The target is an integrase from Actinomycetes.

Target sequence: MLACDFLHVDTVFLTRLYVFFVMEIETRRIHVLGVTANPTGAWTAQQARNLLLDLGERVDQFRFLIKDRDGKFSKVFDEMFTSSGVRIIKTPPRSPRANCYAERFVGTLRRECLDHLLIYGRRHLRRVLAEYEQHYNTHRAHQSRDQRPPLHDPDQPIDLTAVIKRRTTVAGLIHEYRRAA

Starting binder sequence: DEDDGIPEEEFLRDLRELRRIFRALLARAMRAETLEEAEALRLEMAAAFERLEEKYRKSESRVMRFVIAVLPLANRFYQVRREAEERERREARQ

Here is the predicted structure of the unmutated complex.
């Protein structure tokens, strides 16, 4: 079963960027499909097409896609999934199971990564999300499957944030400039 | 930086020009009387940076030097915009 959603990130220039992602619910594997300032129906459908190509034969493992009723999802988007044998499930207003998983991922992404960084543009956000996606899929998939305690002390911040900051040295320098001002 | 093929002299000119643009936009934002004026200036600021981000897309180090050069000005612009939004909100509440 797949779940999809959007989240948004504001840049240091106050441009709002939208991130489209899909989760494989059973494994909790995340696919960050794209970043745009203007998530049109056509753009969203293209991201779905790119995902379906990347999944290839694996698409047969997924019988359902859960999405909300947001207008960003076009009829073309739905048809791409249904033509591949994936049935669309729209979340009810009351208690969508997919919202719980998507919300949990967004919360984790913000707490572990985005809340510690200043994003300055679309390419920067894509690089940050690519690094986080790789980390999340490697570590979160193992934790979910093994149910073992995290590598971190429960009383300490997650070390993942420090690794991401080091890969985006600009964010560290930006913090220094903010203090000086 | 070697990935983009742009001479260092051209890069330094682009850096100075970006700072000049940001300083001018901030000065205009400090004098802006409406939120619409401030939003238009923000869009100009974002567009000026995005042009250079695209031009130098193969050199993360050069893009980082642009960010470092203008971040203090962007921070001040953000503060000016927040103050204007708070003022307008207070006036709307009576």
């Amino acid at each position: 079963m797949l779940a999809c959603d959007f989240l948004h990130v504001d840049t240091v220039f106050l441009t709002r960027l939208y991130v489209f992602f899909v989760m494989e619910i059973e494994t909790r594997r995340i696919h960050v499909l794209g970043v745009t300032a203007n998530p049109t129906g056509a753009w969203t459908a293209q991201q779905a097409r790119n995902l379906l190509l990347d999944l290839g034969e694996r698409v047969d493992q997924f019988r359902f896609l859960i999405k909300d009723r947001d207008g960003k999802f076009s009829k073309v988007f739905d048809e791409m999934f249904t033509s591949s044998g994936v049935r669309i499930i729209k979340t009810p207003p009351r208690s969508p199971r997919a919202n719980c998983y998507a919300e949990r991922f967004v919360g984790t992404l913000r707490r572990e990564c985005l809340d510690h960084l200043l994003i300055y543009g679309r390419r920067h956000l894509r690089r940050v999300l690519a690094e986080y996606e790789q980390h999340y899929n490697t570590h979160r998939a193992h934790q979910s499957r093994d149910q073992r305690p995290p590598l971190h002390d429960p009383d300490q911040p997650i070390d993942l944030t420090a690794v991401i900051k080091r890969r985006t040295t600009v964010a560290g320098l930006i913090h220094e400039y903010r203090r000086a001002a | 930086d070697e990935d983009d093929g742009i001479p260092e002299e051209e890069f330094l000119r682009d850096l100075r020009e970006l700072r000049r643009i940001f300083r001018a936009l901030l000065a205009r934002a400090m004098r802006a009387e409406t939120l619409e004026e401030a939003e238009a200036l923000r869009l100009e600021m974002a567009a000026a940076f995005e042009r250079l981000e695209e031009k130098y897309r193969k050199s993360e180090s050069r893009v980082m030097r642009f960010v470092i050069a203008v971040l203090p000005l962007a921070n001040r612009f953000y503060q000016v915009r927040r103050e204007a939004e708070e003022r307008e909100r207070r006036e709307a509440r009576q």

Every structure and binding outcome here is a computed prediction, and none has been measured.

## Round 1: A46I

The A46I variant is predicted to bind far more strongly than the starting design. In the binder's second helix, Ala46 only grazes target Thr15, whereas Ile46 rests against target Phe13. The larger hydrophobic side chain probably helps bury that aromatic ring. This variant becomes the incumbent, on which further edits are made.

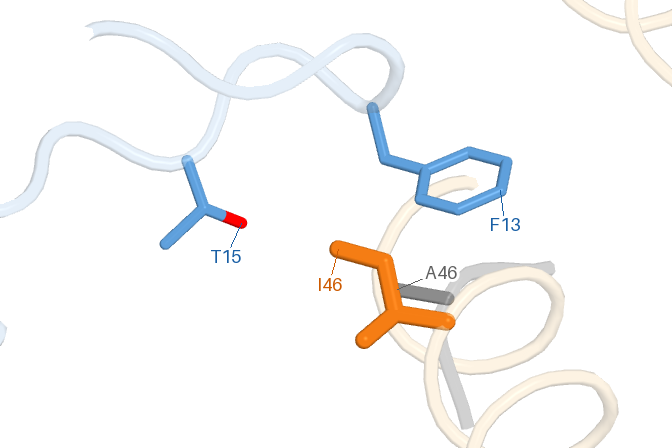
A46I near target Phe13 and Thr15, with the old side chain gray, the new one orange and target residues blue. Each close-up shows one of several predicted models, with close polar atoms joined by dashes; the text goes by what most predictions agree on, which may be fewer bonds.

## Round 2: N75D

Relative to the incumbent, predicted binding deteriorates sharply with N75D. Asn75, in the binder's third helix, lightly brushes target Leu173 and Tyr177. Asp75 holds no steady contact, and the binder shifts position. A negative charge may be costly beside this largely nonpolar patch. The incumbent stands.

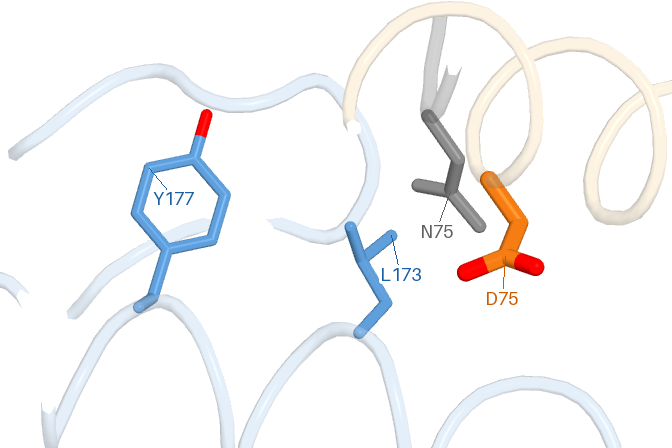
N75D beside target Leu173 and Tyr177.

## Round 3: E53I

The computed verdict on E53I is greatly reduced binding. Glu53, in the binder's second helix, lies against target Tyr120; with isoleucine there, the binder cannot be placed reliably. This site may need glutamate's reach or its charge, since target Arg123 is nearby. The edit is dropped.

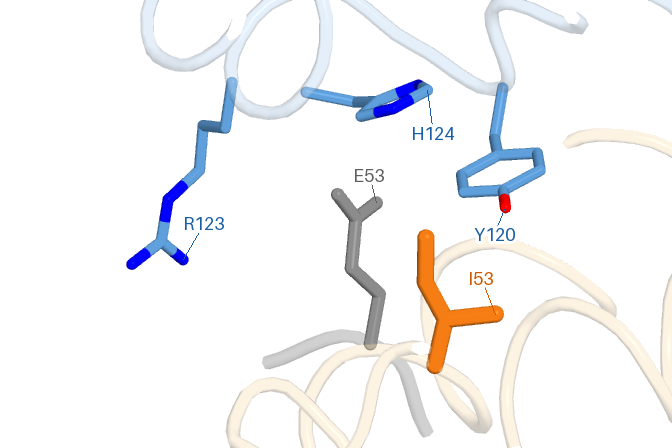
E53I with target Tyr120, Arg123 and His124.

## Round 4: F49I and Y78S

Under F49I and Y78S, modelled binding is far worse. Binder Phe49 contacts target Phe13 and Tyr120, while binder Tyr78 meets target Phe13, Leu14 and Tyr177 and hydrogen-bonds to the Phe13 backbone. The variant has no dependable binding orientation. Losing both rings plausibly removes substantial packing, but neither edit can be blamed alone. Neither is kept.

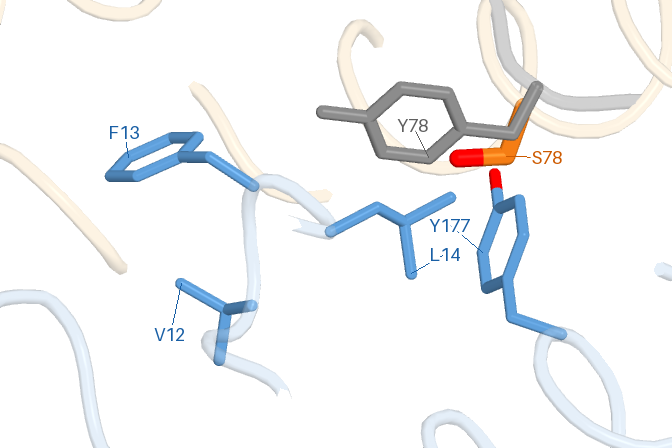
Y78S overlaid on the incumbent's pose, with target Val12, Phe13, Leu14 and Tyr177.

## Round 5: R42Y

With R42Y, the binder is expected to bind far less avidly. Arg42, in its second helix, hydrogen-bonds to target Thr15 and the backbone of target Phe13 and Leu14. With tyrosine, the binder's placement becomes uncertain. A rigid ring probably cannot reproduce the bonds donated by arginine's flexible side chain. Arg42 stays.

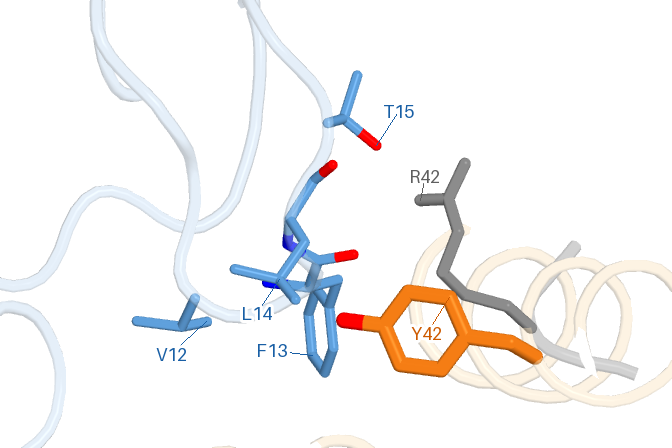
R42Y overlaid on the incumbent's pose, with target Val12 through Thr15.

## Round 6: N75V

Following N75V, the complex shows essentially unchanged predicted binding. Binder Val75 brushes target Tyr177, much as asparagine brushes target Leu173 and Tyr177. The amide therefore seems dispensable, which suggests that aspartate's charge causes the loss in round 2. The incumbent keeps Asn75.

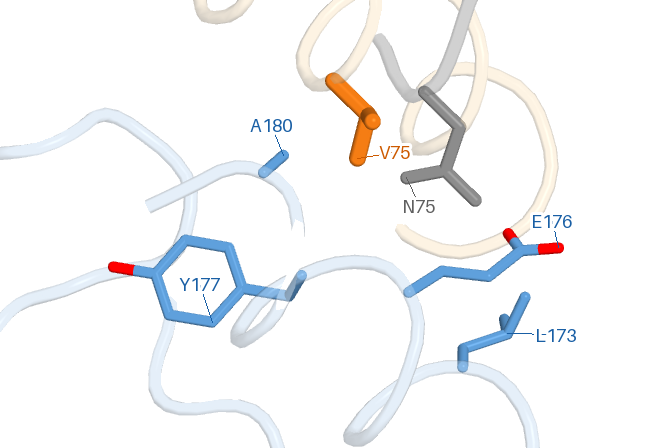
N75V among target Leu173, Glu176, Tyr177 and Ala180.

## Round 7: R82V

The R82V variant is predicted to bind on par with the incumbent. At this position in the binder's third helix, neither side chain makes lasting contact with the target, which fits the neutral result. The edit is not carried forward.

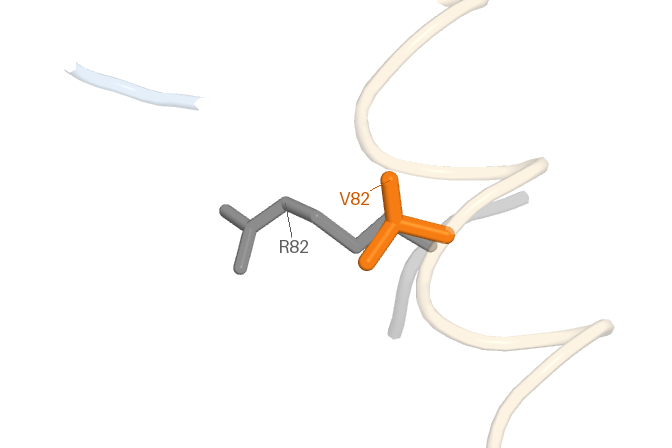
R82V, with no target residue close enough to be drawn.

## Round 8: L71S

Relative to the incumbent, computed binding deteriorates severely with L71S. Leu71, in the binder's third helix, nestles against target Val12 and Val170, and the serine variant yields no trustworthy arrangement of the complex. A small polar side chain is probably a poor partner for these valines. Leu71 stays.

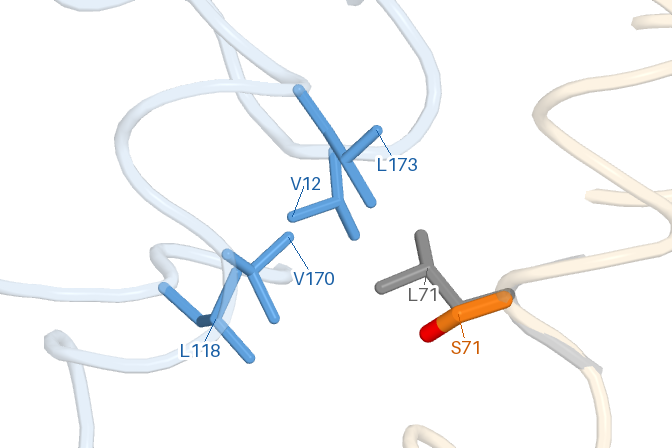
L71S overlaid on the incumbent's pose, with target Val12, Leu118, Val170 and Leu173.

## Round 9: V70A

The predicted verdict on V70A is improved binding. Both side chains touch target Phe13 from the binder's third helix, but the pose shifts. Binder Met45 now reaches Phe13, and binder Arg81 lies against target Leu14 and hydrogen-bonds to its backbone. In exchange, binder Phe22 and Ala74 leave Phe13, and binder Arg42 loses its bond to the Leu14 backbone. The smaller alanine may let the helices settle more favorably around this segment. V70A joins the incumbent.

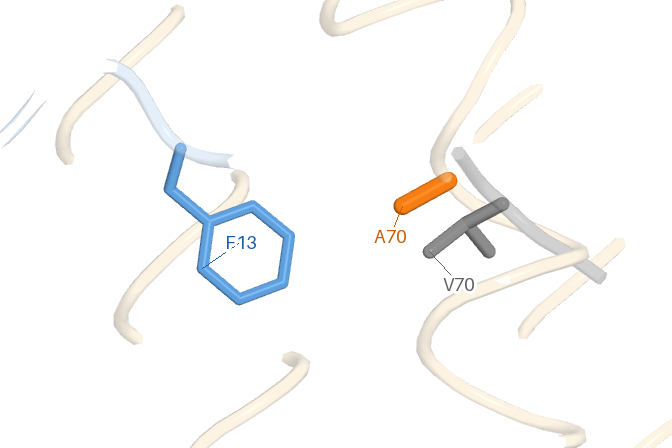
V70A beside target Phe13, with the old binder overlaid on the new pose.

## Round 10: I68R

Under I68R, predicted binding is far worse. Ile68, in the binder's third helix, contacts target Leu173, whereas Arg68 finds no steady partner. Other contacts rearrange: binder Leu71 gains target Val12, for example, while binder Met45 loses target Phe13. A charged side chain likely suits this hydrophobic site poorly. The edit is dropped.

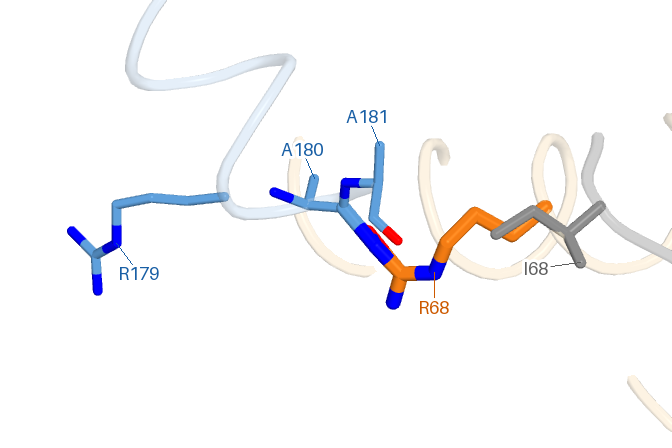
I68R with target Arg179, Ala180 and Ala181, the old binder overlaid on the new pose.

## Round 11: I68Y and Y78R

With I68Y and Y78R, the binder is expected to bind more avidly. Binder Tyr68 preserves the contact with target Leu173. Binder Tyr78 by now touches only target Leu14, but Arg78 also reaches target Tyr177 and Ala181 and hydrogen-bonds to Tyr177. The salt bridge from binder Glu54 to target Arg123 is lost. Arginine's reach could explain the gain, but the edits' contributions cannot be separated. Both join the incumbent.

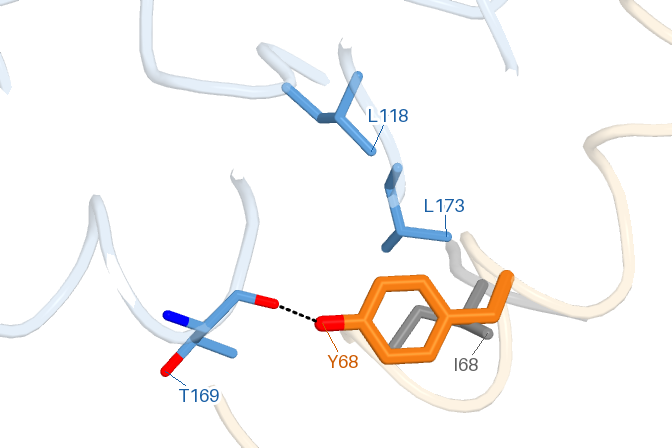
I68Y near target Leu118, Thr169 and Leu173.

## Round 12: M45F and N75Y

Following M45F and N75Y, the modelled complex shows impaired binding. Binder Phe45 touches target Phe13 as methionine does, and binder Tyr75 turns glancing contacts with target Tyr177 and Ala180 into closer packing. Salt bridges form elsewhere, although binder Arg81 loses its bond to the target's Leu14 backbone. Added contacts thus need not improve a design, and neither edit is isolated as the cause. The incumbent stands.

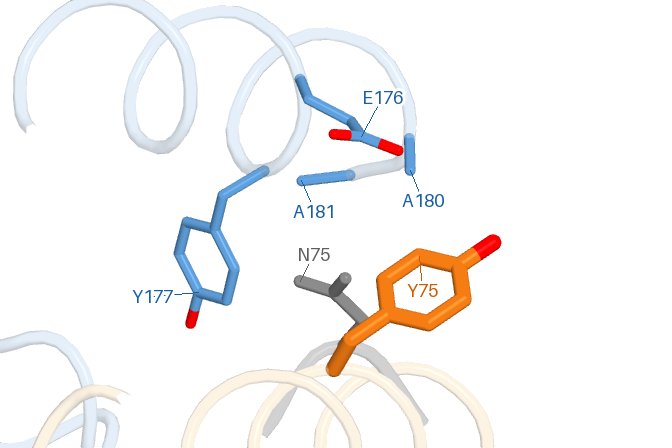
N75Y among target Glu176, Tyr177, Ala180 and Ala181.

## Round 13: R57Q and R81K

The variant with R57Q and R81K is predicted to bind more weakly than the incumbent. In a binder loop, Gln57 replaces a like-charge encounter with target Arg123 by a hydrogen bond. Binder Lys81, however, loses arginine's packing and backbone bond at target Leu14. That loss may outweigh the relief of repulsion, though the edits are only tested together. Neither is kept.

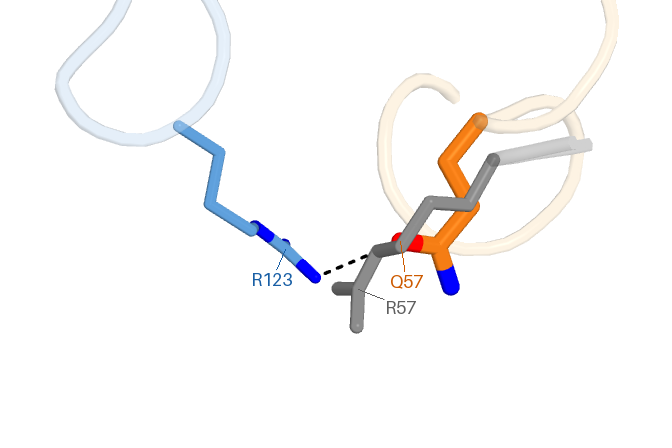
R57Q beside target Arg123.

## Round 14: M45Y

Relative to the incumbent, predicted binding deteriorates greatly with M45Y. Tyr45, in the binder's second helix, still meets target Phe13. Binder Glu54 regains its salt bridge to target Arg123, and binder Tyr68 reaches target Val170. These contacts do not explain the decline, though round 12 is also consistent with a preference for flexible methionine over a ring. Met45 stays.

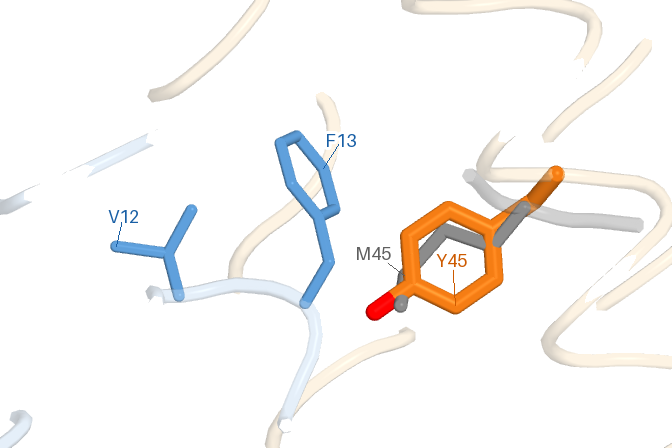
M45Y near target Val12 and Phe13.

## Round 15: R42Q

The computed verdict on R42Q is reduced binding. Binder Gln42 keeps the hydrogen bond to the target's Phe13 backbone but loses arginine's contact with target Leu14 and bond to target Thr15. Binder Glu54 again pairs with target Arg123. The shorter glutamine apparently does only part of arginine's job, and the edit is dropped.

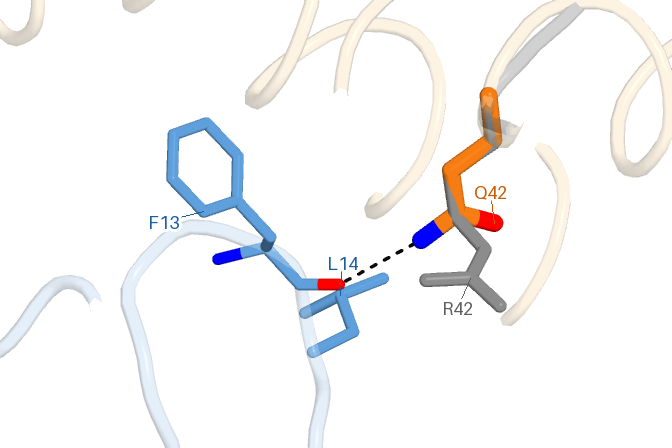
R42Q near target Phe13 and Leu14, with the old binder overlaid on the new pose.

## The final design

The best design of the series is the incumbent from round 11. It carries A46I, I68Y, V70A and Y78R and is predicted to bind far better than the start, through a confidently modelled interface.

Final binder sequence: DEDDGIPEEEFLRDLRELRRIFRALLARAMRAETLEEAEALRLEMIAAFERLEEKYRKSESRVMRFVYAALPLANRFRQVRREAEERERREARQ

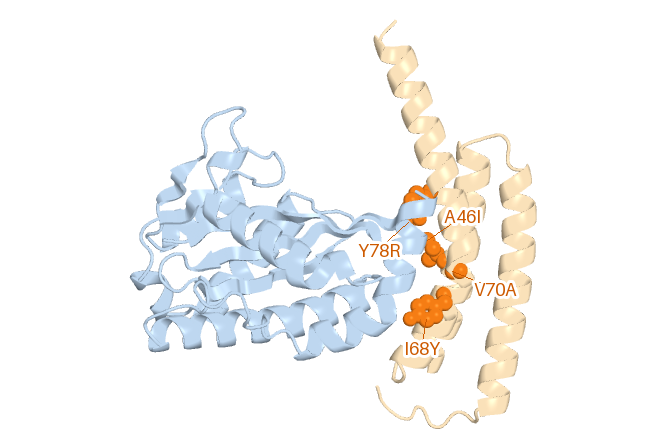
The final complex, with the target pale blue, the binder pale orange and side chains that differ from the start as orange spheres.

## What the target wants

The predictions favor a hydrophobic cradle for target Phe13, built from the binder's flexible Met45, branched Ile46, aromatic Phe49 and small Ala70. They also favor long hydrogen-bond donors around target Leu14: binder Arg42 and Arg81 engage the backbone of that segment, while binder Arg78 extends to target Tyr177. Binder Phe49, Glu53, Val63, Met64 and Val67 surround target Tyr120, with Glu53 also forming a salt bridge to target Arg123. Binder positions 68 and 71 fare best with sizable uncharged side chains, here tyrosine and leucine.

In the binder, the predictions disfavor replacing Arg42, placing tyrosine at 45 or isoleucine at 53, and introducing a positive charge at 68, a small polar residue at 71 or a negative charge at 75.